# Side-chain chemistry at a nanobody interface with a helix-turn-helix protein

The target, a helix-turn-helix protein, presents a site where helices and loops set aromatic and aliphatic side chains close to polar and charged ones. A binder has to cover the nonpolar surface while making up for the water it strips from neighbouring polar groups. The binder here is a nanobody (VHH). All structures and effects on binding described below are computed, and none has been measured.

Target sequence: MSEFPERLRRLRENMRPVRSMTVTSQLMGLHPDMLRRYERGEVEPSMGALYKIADYYGVSTDYLMGRTNFPFVHRL

Starting nanobody: EVQLVESGGGLVQPGRSLTLSCAASGFSVSTNALGWYRQAPGKQRELVAAIEGRKTYYADSVKGRFTISRDNAKNSIYLQMNSLRPEDTALYYCAAFLESNNDLYWGQGTQVTVSS

A model of the two together, with the target as the first chain:
């Protein structure tokens, strides 16, 4: 999961409008501190947290975990 | 700088049609994957349609009613939405996936409201 922290940070920074880690974490339904810890690589997400993050951004969990570089939930 | 600017949203009656446009700058639509997401109030953002090269994808809820297309000369993509339903009401976002940095980008969105 070496790509997960950076991929997560760039997803947030590329959203419009750009929101803080704290606000984004809350919008995902996570504790306000959790996204910061994920983006810094301090902790790995639970399965539940991973699904909440994927749902928030509308990307596949495979993209988040680095199993693919293609973010869409369905392959073209 | 990567930019995506959506237009064409509005208020329409059920059964009517709308065409959404997305003008891209800072990259080429011909060599990257692009798509349309939508987000209704209180709901998660969902991929509605996508295009990469000659390949297309449609969510089951819109298949047969929506068509994504690309115009390389205008560096734009479009979403033709036919037979619109109240459940299609959402903020529609253009999105682009750039292979050069493996990042996904979004525009600010255009509102589509389907109401009688």
């Amino acid at each position: 999961m070496s790509e997960f922290p950076e991929r997560l940070r760039r997803l947030r920074e590329n959203m419009r409008p750009v929101r803080s880690m704290t606000v984004t974490s809350q919008l995902m339904g996570l504790h306000p501190d959790m996204l910061r810890r994920y983006e810094r690589g301090e902790v790995e997400p639970s399965m539940g947290a991973l699904y909440k993050i994927a749902d928030y951004y509308g990307v596949s969990t495979d993209y988040l975990m680095g199993r693919t570089n293609f973010p869409f939930v369905h392959r073209l | 700088e990567v930019q995506l600017v959506e237009s064409g949203g509005g208020l329409v009656q059920p059964g009517r049609s709308l065409t959404l446009s997305c003008a891209a700058s800072g990259f080429s639509v011909s060599t990257n994957a692009l798509g349309w997401y939508r987000q209704a109030p209180g709901k998660q953002r969902e991929l509605v349609a996508a295009i990469e090269g000659r390949k297309t994808y449609y969510a089951d809820s819109v298949k047969g009613r929506f068509t994504i297309s690309r115009d390389n000369a205008k560096n734009s993509i479009y979403l033709q939405m036919n037979s619109l339903r109240p459940e299609d009401t959402a903020l529609y976002y253009c999105a682009a996936f750039l292979e050069s940095n493996n990042d996904l980008y979004w525009g600010q969105g255009t509102q589509v409201t389907v109401s009688s």

Residues are numbered sequentially along each chain, with no antibody numbering scheme. Each step introduces one or more mutations into the working design, the best nanobody up to that point, and is judged against it.

## 1. L104E

L104E, in CDR3, is predicted to be strongly deleterious. The leucine lies against target L11, P71 and F72, and its backbone hydrogen-bonds to target N14. With glutamate, the nanobody cannot be placed reliably. The likely cause is the cost of burying a carboxylate among nonpolar side chains. L104 stays.

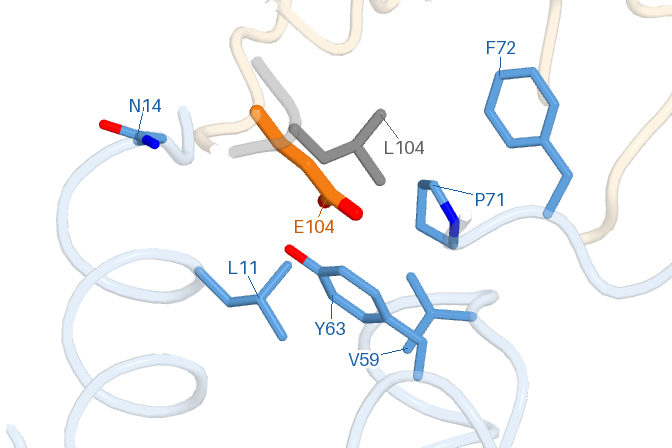
L104E overlaid on the earlier pose near target L11, N14, P71 and F72, with the old side chain gray, the new one orange and target residues blue. These views use one predicted model apiece and draw its polar contacts as dashes; the description keeps to bonds found in a majority of the models.

## 2. D103S

The CDR3 mutation D103S is predicted to be neutral. Aspartate forms a salt bridge with R10 on a target helix, and serine hydrogen-bonds to the same arginine. An uncharged polar partner apparently serves about as well. The working design keeps D103.

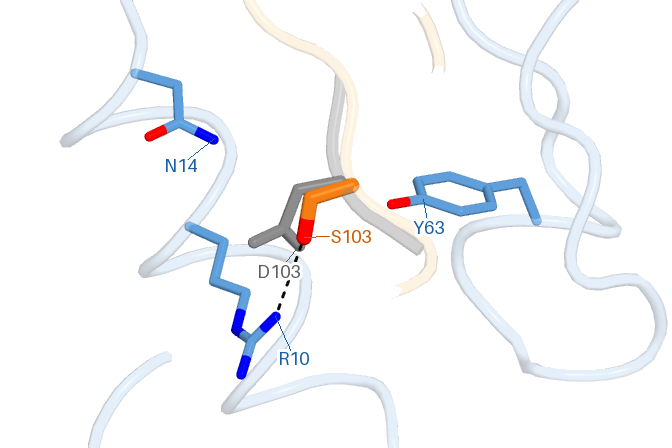
D103S with target R10, N14 and Y63.

## 3. Y105T

For Y105T, also in CDR3, the predicted effect is deleterious. The tyrosine rests against target N14, whereas the threonine variant has no dependable binding geometry. A short, branched side chain may be a poor substitute for the broad ring, although this modest contact explains little by itself. The mutation is discarded.

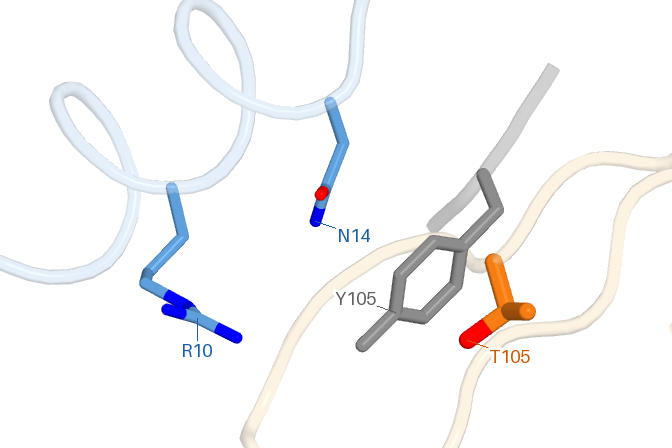
Y105T with target R10 and N14.

## 4. E52W

E52W, in CDR2, is predicted to be neutral. Glutamate only grazes target F70 and L76, while tryptophan settles against F70. The added aromatic contact brings no clear gain, perhaps because it lies at the rim of the interface. The working design is unchanged.

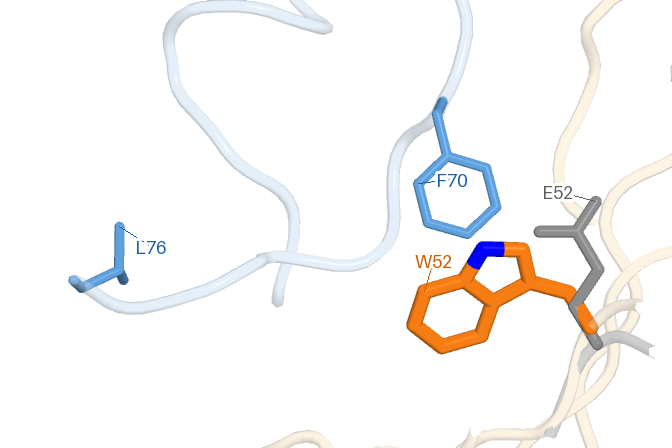
E52W with target F70 and L76.

## 5. A50L

In CDR2, A50L is predicted to be strongly beneficial. Both side chains contact F72 and L76 in the target's C-terminal loop, but leucine probably fills space that a methyl group leaves open and so buries more nonpolar surface. Elsewhere, binder F97 gains contact with target F72, and binder W106 forms a backbone-to-backbone hydrogen bond with target N14. A50L enters the working design.

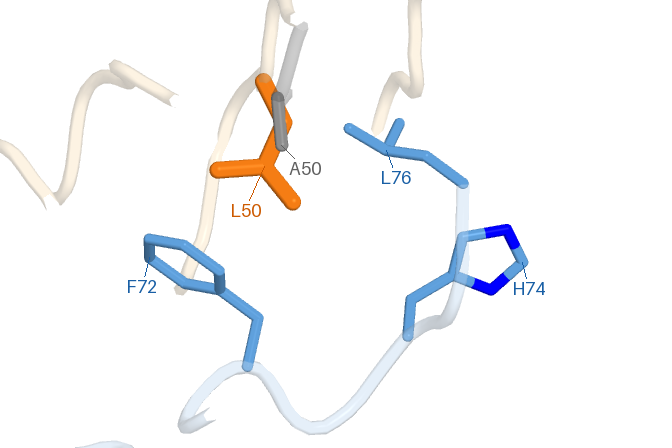
A50L with target F72, H74 and L76.

## 6. Y105T

Repeated with L50 in place, Y105T is predicted to be strongly deleterious. The tyrosine again contacts target N14, and the threonine variant again lacks a reliable placement. The improvement in CDR2 evidently does not compensate for this change in CDR3, and Y105 remains.

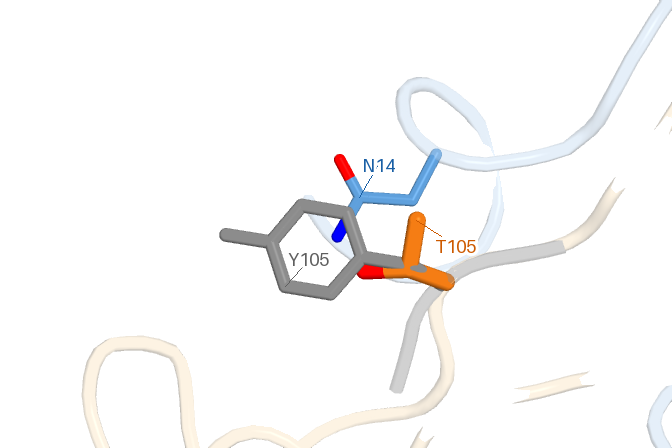
Y105T overlaid on the earlier pose beside target N14.

## 7. F97E

A strongly deleterious effect is predicted for F97E in CDR3. The phenylalanine lies along target N69, F70, P71 and F72, and no trustworthy complex emerges with glutamate. This largely nonpolar loop probably offers a carboxylate too little in return for its lost water. The mutation is rejected.

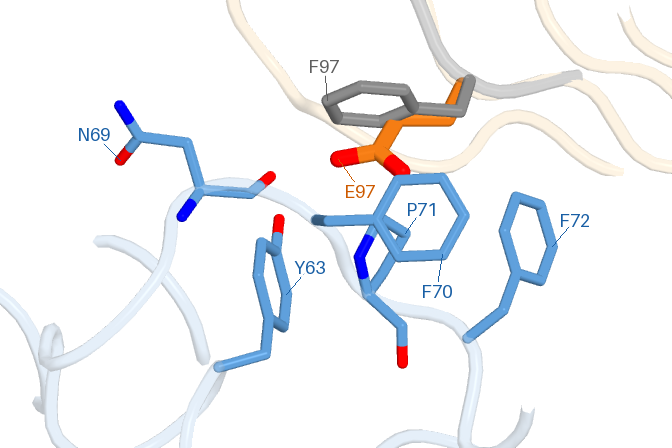
F97E overlaid on the earlier pose among target Y63, N69, F70, P71 and F72.

## 8. E52K and Y57S

Together, the CDR2 mutations E52K and Y57S are predicted to be beneficial. Binder E52 contacts target L76 in the working design, and the lysine only brushes it. At binder position 57, serine preserves the tyrosine's contact with target H74 and adds a hydrogen bond to it. Framework L47 gains contact with target V73 and H74, while the backbone hydrogen bond between binder W106 and target N14 is lost.

The smaller serine may let the target loop approach more closely, but neither mutation can be credited alone. Both are carried forward.

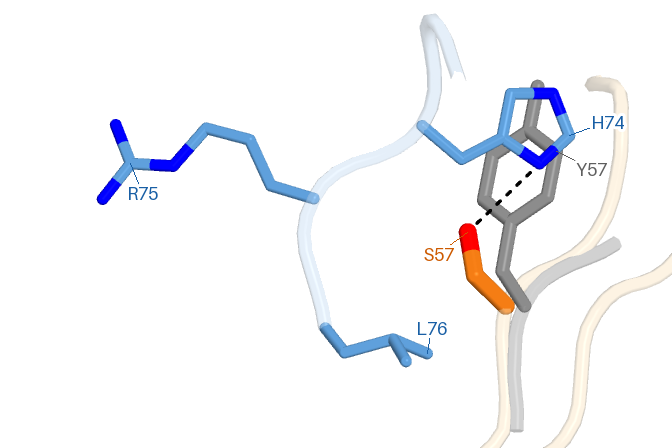
Y57S with target H74, R75 and L76.

## 9. L50Y

L50Y is predicted to be neutral. Leucine contacts target F72 and L76, whereas tyrosine reaches F70, F72 and H74. Binder A33 and K52 pick up target F72 and F70 respectively, and the backbone of binder Y58 hydrogen-bonds to target H74. In exchange, binder K55 loses target L76, and binder S57 loses its packing against target H74.

These changes seem to cancel, suggesting that the position accepts more than one kind of large side chain. L50 is retained.

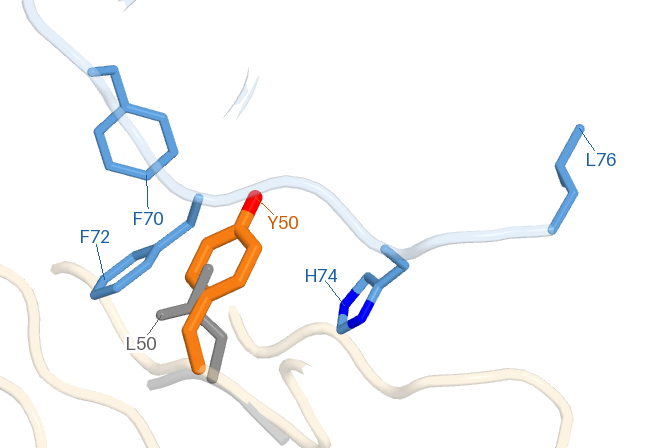
L50Y with target F70, F72, H74 and L76.

## 10. N102R and L104Q

The CDR3 pair N102R and L104Q is predicted to be strongly deleterious. Binder N102 touches target N69 and hydrogen-bonds through its backbone to target Y63, while binder L104 sits among target L11, P71 and F72. The position of the double mutant on the target is uncertain. A polar group in place of the leucine is a plausible cause, as in step 1, but the arginine may also contribute. Neither is kept.

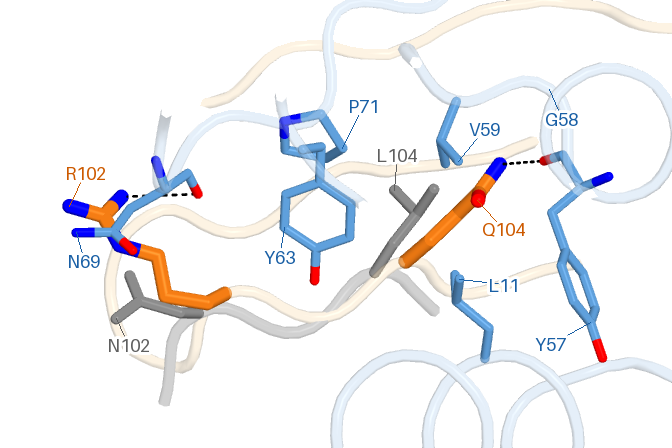
N102R and L104Q with target residues including L11, Y63, N69 and P71.

## 11. N101Q

The prediction for N101Q in CDR3 is neutral. Asparagine makes only glancing contact with target R10, and glutamine finds no persistent partner, so this position appears peripheral. Binder L50 gains contact with target F70 as binder N102 loses target N69. The working design stays as it is.

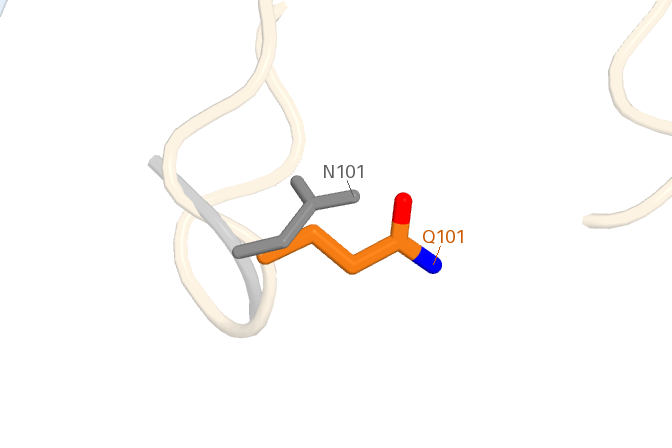
N101Q, with no target residue near enough to be drawn.

## 12. S57Y and F97L

Combining S57Y with F97L is predicted to be neutral. The restored tyrosine, like serine, touches and hydrogen-bonds to target H74. Leucine at binder position 97 keeps target P71 and F72 and exchanges N69 for F70. Binder L47 loses target V73 and H74, consistent with the idea that a small residue at binder position 57 permits those contacts. The mutations could be individually neutral or could offset each other, and neither is adopted.

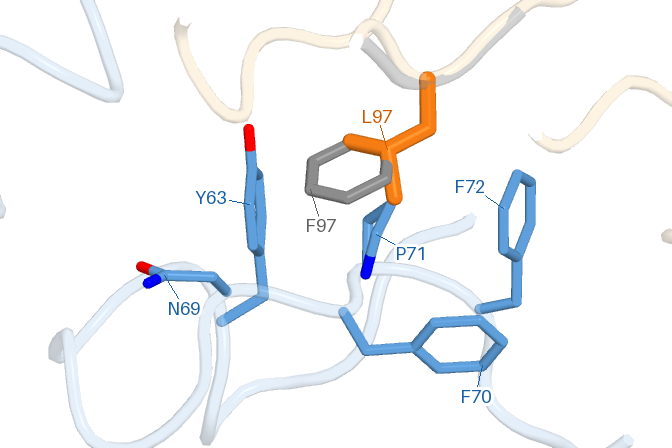
F97L with target Y63, N69, F70, P71 and F72.

## 13. F97V

F97V is predicted to be beneficial. Valine gives up the phenylalanine's contact with target N69 but holds P71 and F72. Further away, framework Q44 meets target Y56, framework R45 hydrogen-bonds to the backbone of target R16, and binder L50 reaches target F70. A compact hydrophobic residue may satisfy the loop while letting the rest of the nanobody seat better. The working design takes on F97V.

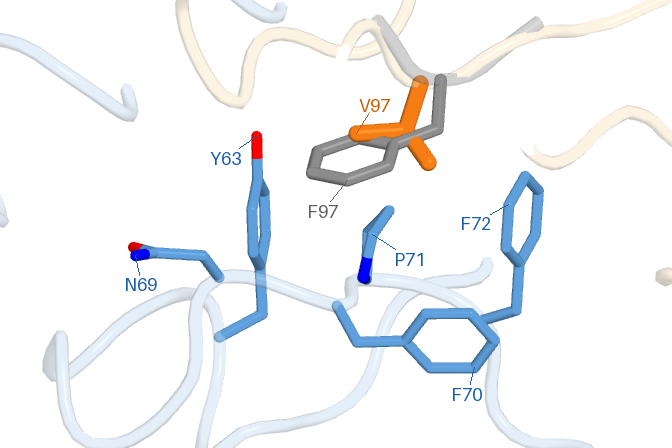
F97V with target Y63, N69, F70, P71 and F72.

## 14. Y105S

For Y105S, the predicted effect is strongly deleterious. Serine scarcely reaches target N14, against which the tyrosine rests. The framework contacts of Q44 with target Y56 and of R45 with target R16 also disappear. Taken with the threonine results, this suggests that a hydroxyl group is not enough and that the ring helps support the binding geometry. Y105 is kept.

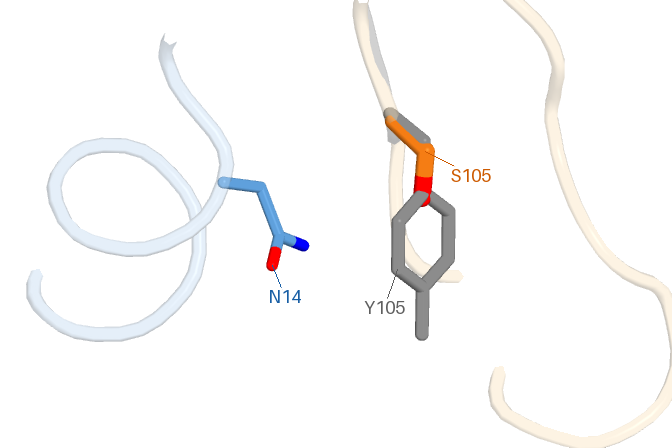
Y105S beside target N14.

## 15. D103R

The charge reversal D103R is predicted to be strongly deleterious. Aspartate's salt bridge to target R10 gives way to a close approach between positive charges, although the new arginine does pair with target E6. Binder Q44 and R45 again lose target Y56 and R16. Since serine is tolerated here, repulsion or added bulk is a likelier cause than loss of the original salt bridge. The mutation is dropped.

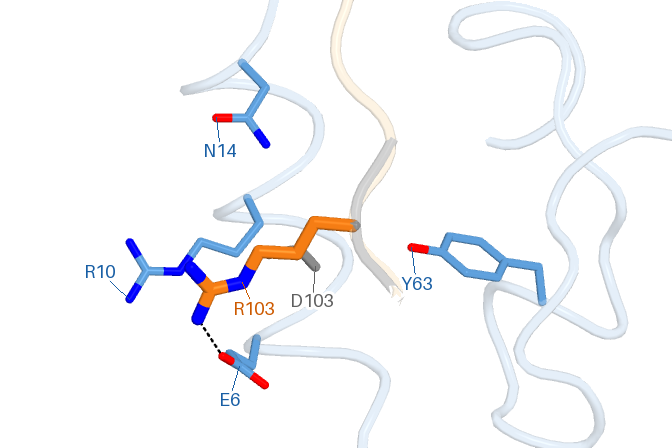
D103R with target E6, R10, N14 and Y63.

## 16. S57T and N102R

S57T and N102R are jointly predicted to be strongly deleterious. Threonine contacts target H74 and L76 but lacks serine's hydrogen bond to H74. Binder L47 loses target H74, and binder K55 loses target L76. The arginine preserves asparagine's backbone hydrogen bond to target Y63 and its contact with target N69.

Disturbed packing around target H74 may be responsible. However, N102R also occurs in the deleterious pair of step 10, and neither step isolates it. Both mutations are set aside.

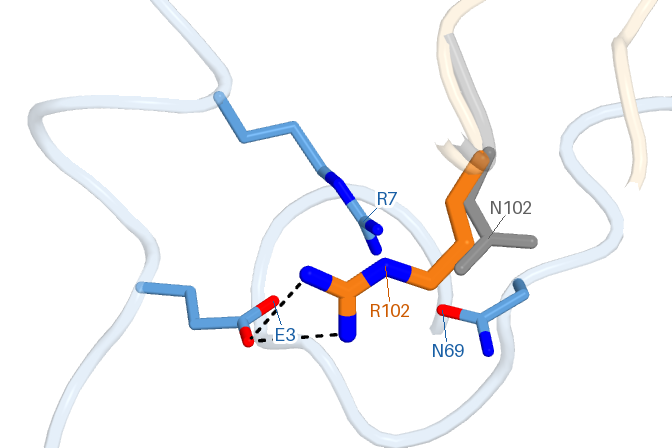
N102R with target E3, R7 and N69.

## 17. L50I and Y105R

A deleterious effect is predicted for L50I with Y105R. Isoleucine keeps target F72 and L76 but trades F70 for H74, and binder S57 loses both its packing and its hydrogen bond with that histidine. The arginine still contacts target N14 but brings its charge close to target R16. Binder D103 gains a hydrogen bond to target N14. Repulsion, altered CDR2 packing or both could account for the result, and the pair is not retained.

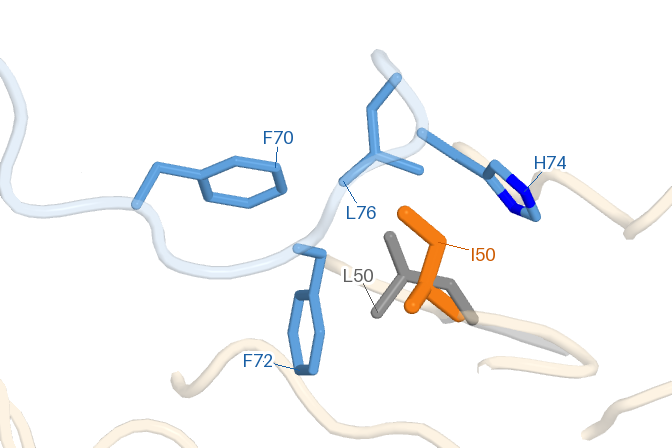
L50I with target F70, F72, H74 and L76.

## The final design and what the predictions favor

The best design overall carries A50L, E52K, Y57S and F97V. It is predicted to be a large improvement on the starting nanobody, and its interface is modelled with confidence.

Final sequence: EVQLVESGGGLVQPGRSLTLSCAASGFSVSTNALGWYRQAPGKQRELVALIKGRKTSYADSVKGRFTISRDNAKNSIYLQMNSLRPEDTALYYCAAVLESNNDLYWGQGTQVTVSS

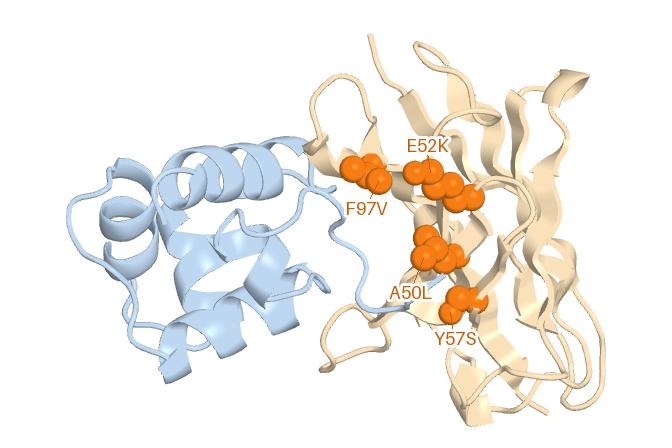
The whole final complex, with the target pale blue, the binder pale orange and the side chains that differ from the start as orange spheres.

The predictions favor well-fitted nonpolar cover for the target loop from F70 to L76, centred on F72, and for nearby target L11. At binder position 50, leucine is much better than alanine, and tyrosine does about as well as leucine. Position 97 favors valine over phenylalanine, and position 104 is best left as leucine. Framework Y37, Q44, R45, L47 and W106 extend the modelled interface, although their alternatives are untested.

Around this core, the predictions favor tyrosine at binder position 105 against target N14, and aspartate or serine at 103 facing target R10. Binder S57, which hydrogen-bonds to target H74, is favored in combination with K52. Asparagine is the safer choice at binder position 102, though the evidence against arginine comes only from paired mutations.

The changes to avoid are carboxylates at binder positions 97 and 104, small polar residues at 105, and arginine at 103. Extra contact alone, as with tryptophan at binder position 52, does not ensure better predicted binding.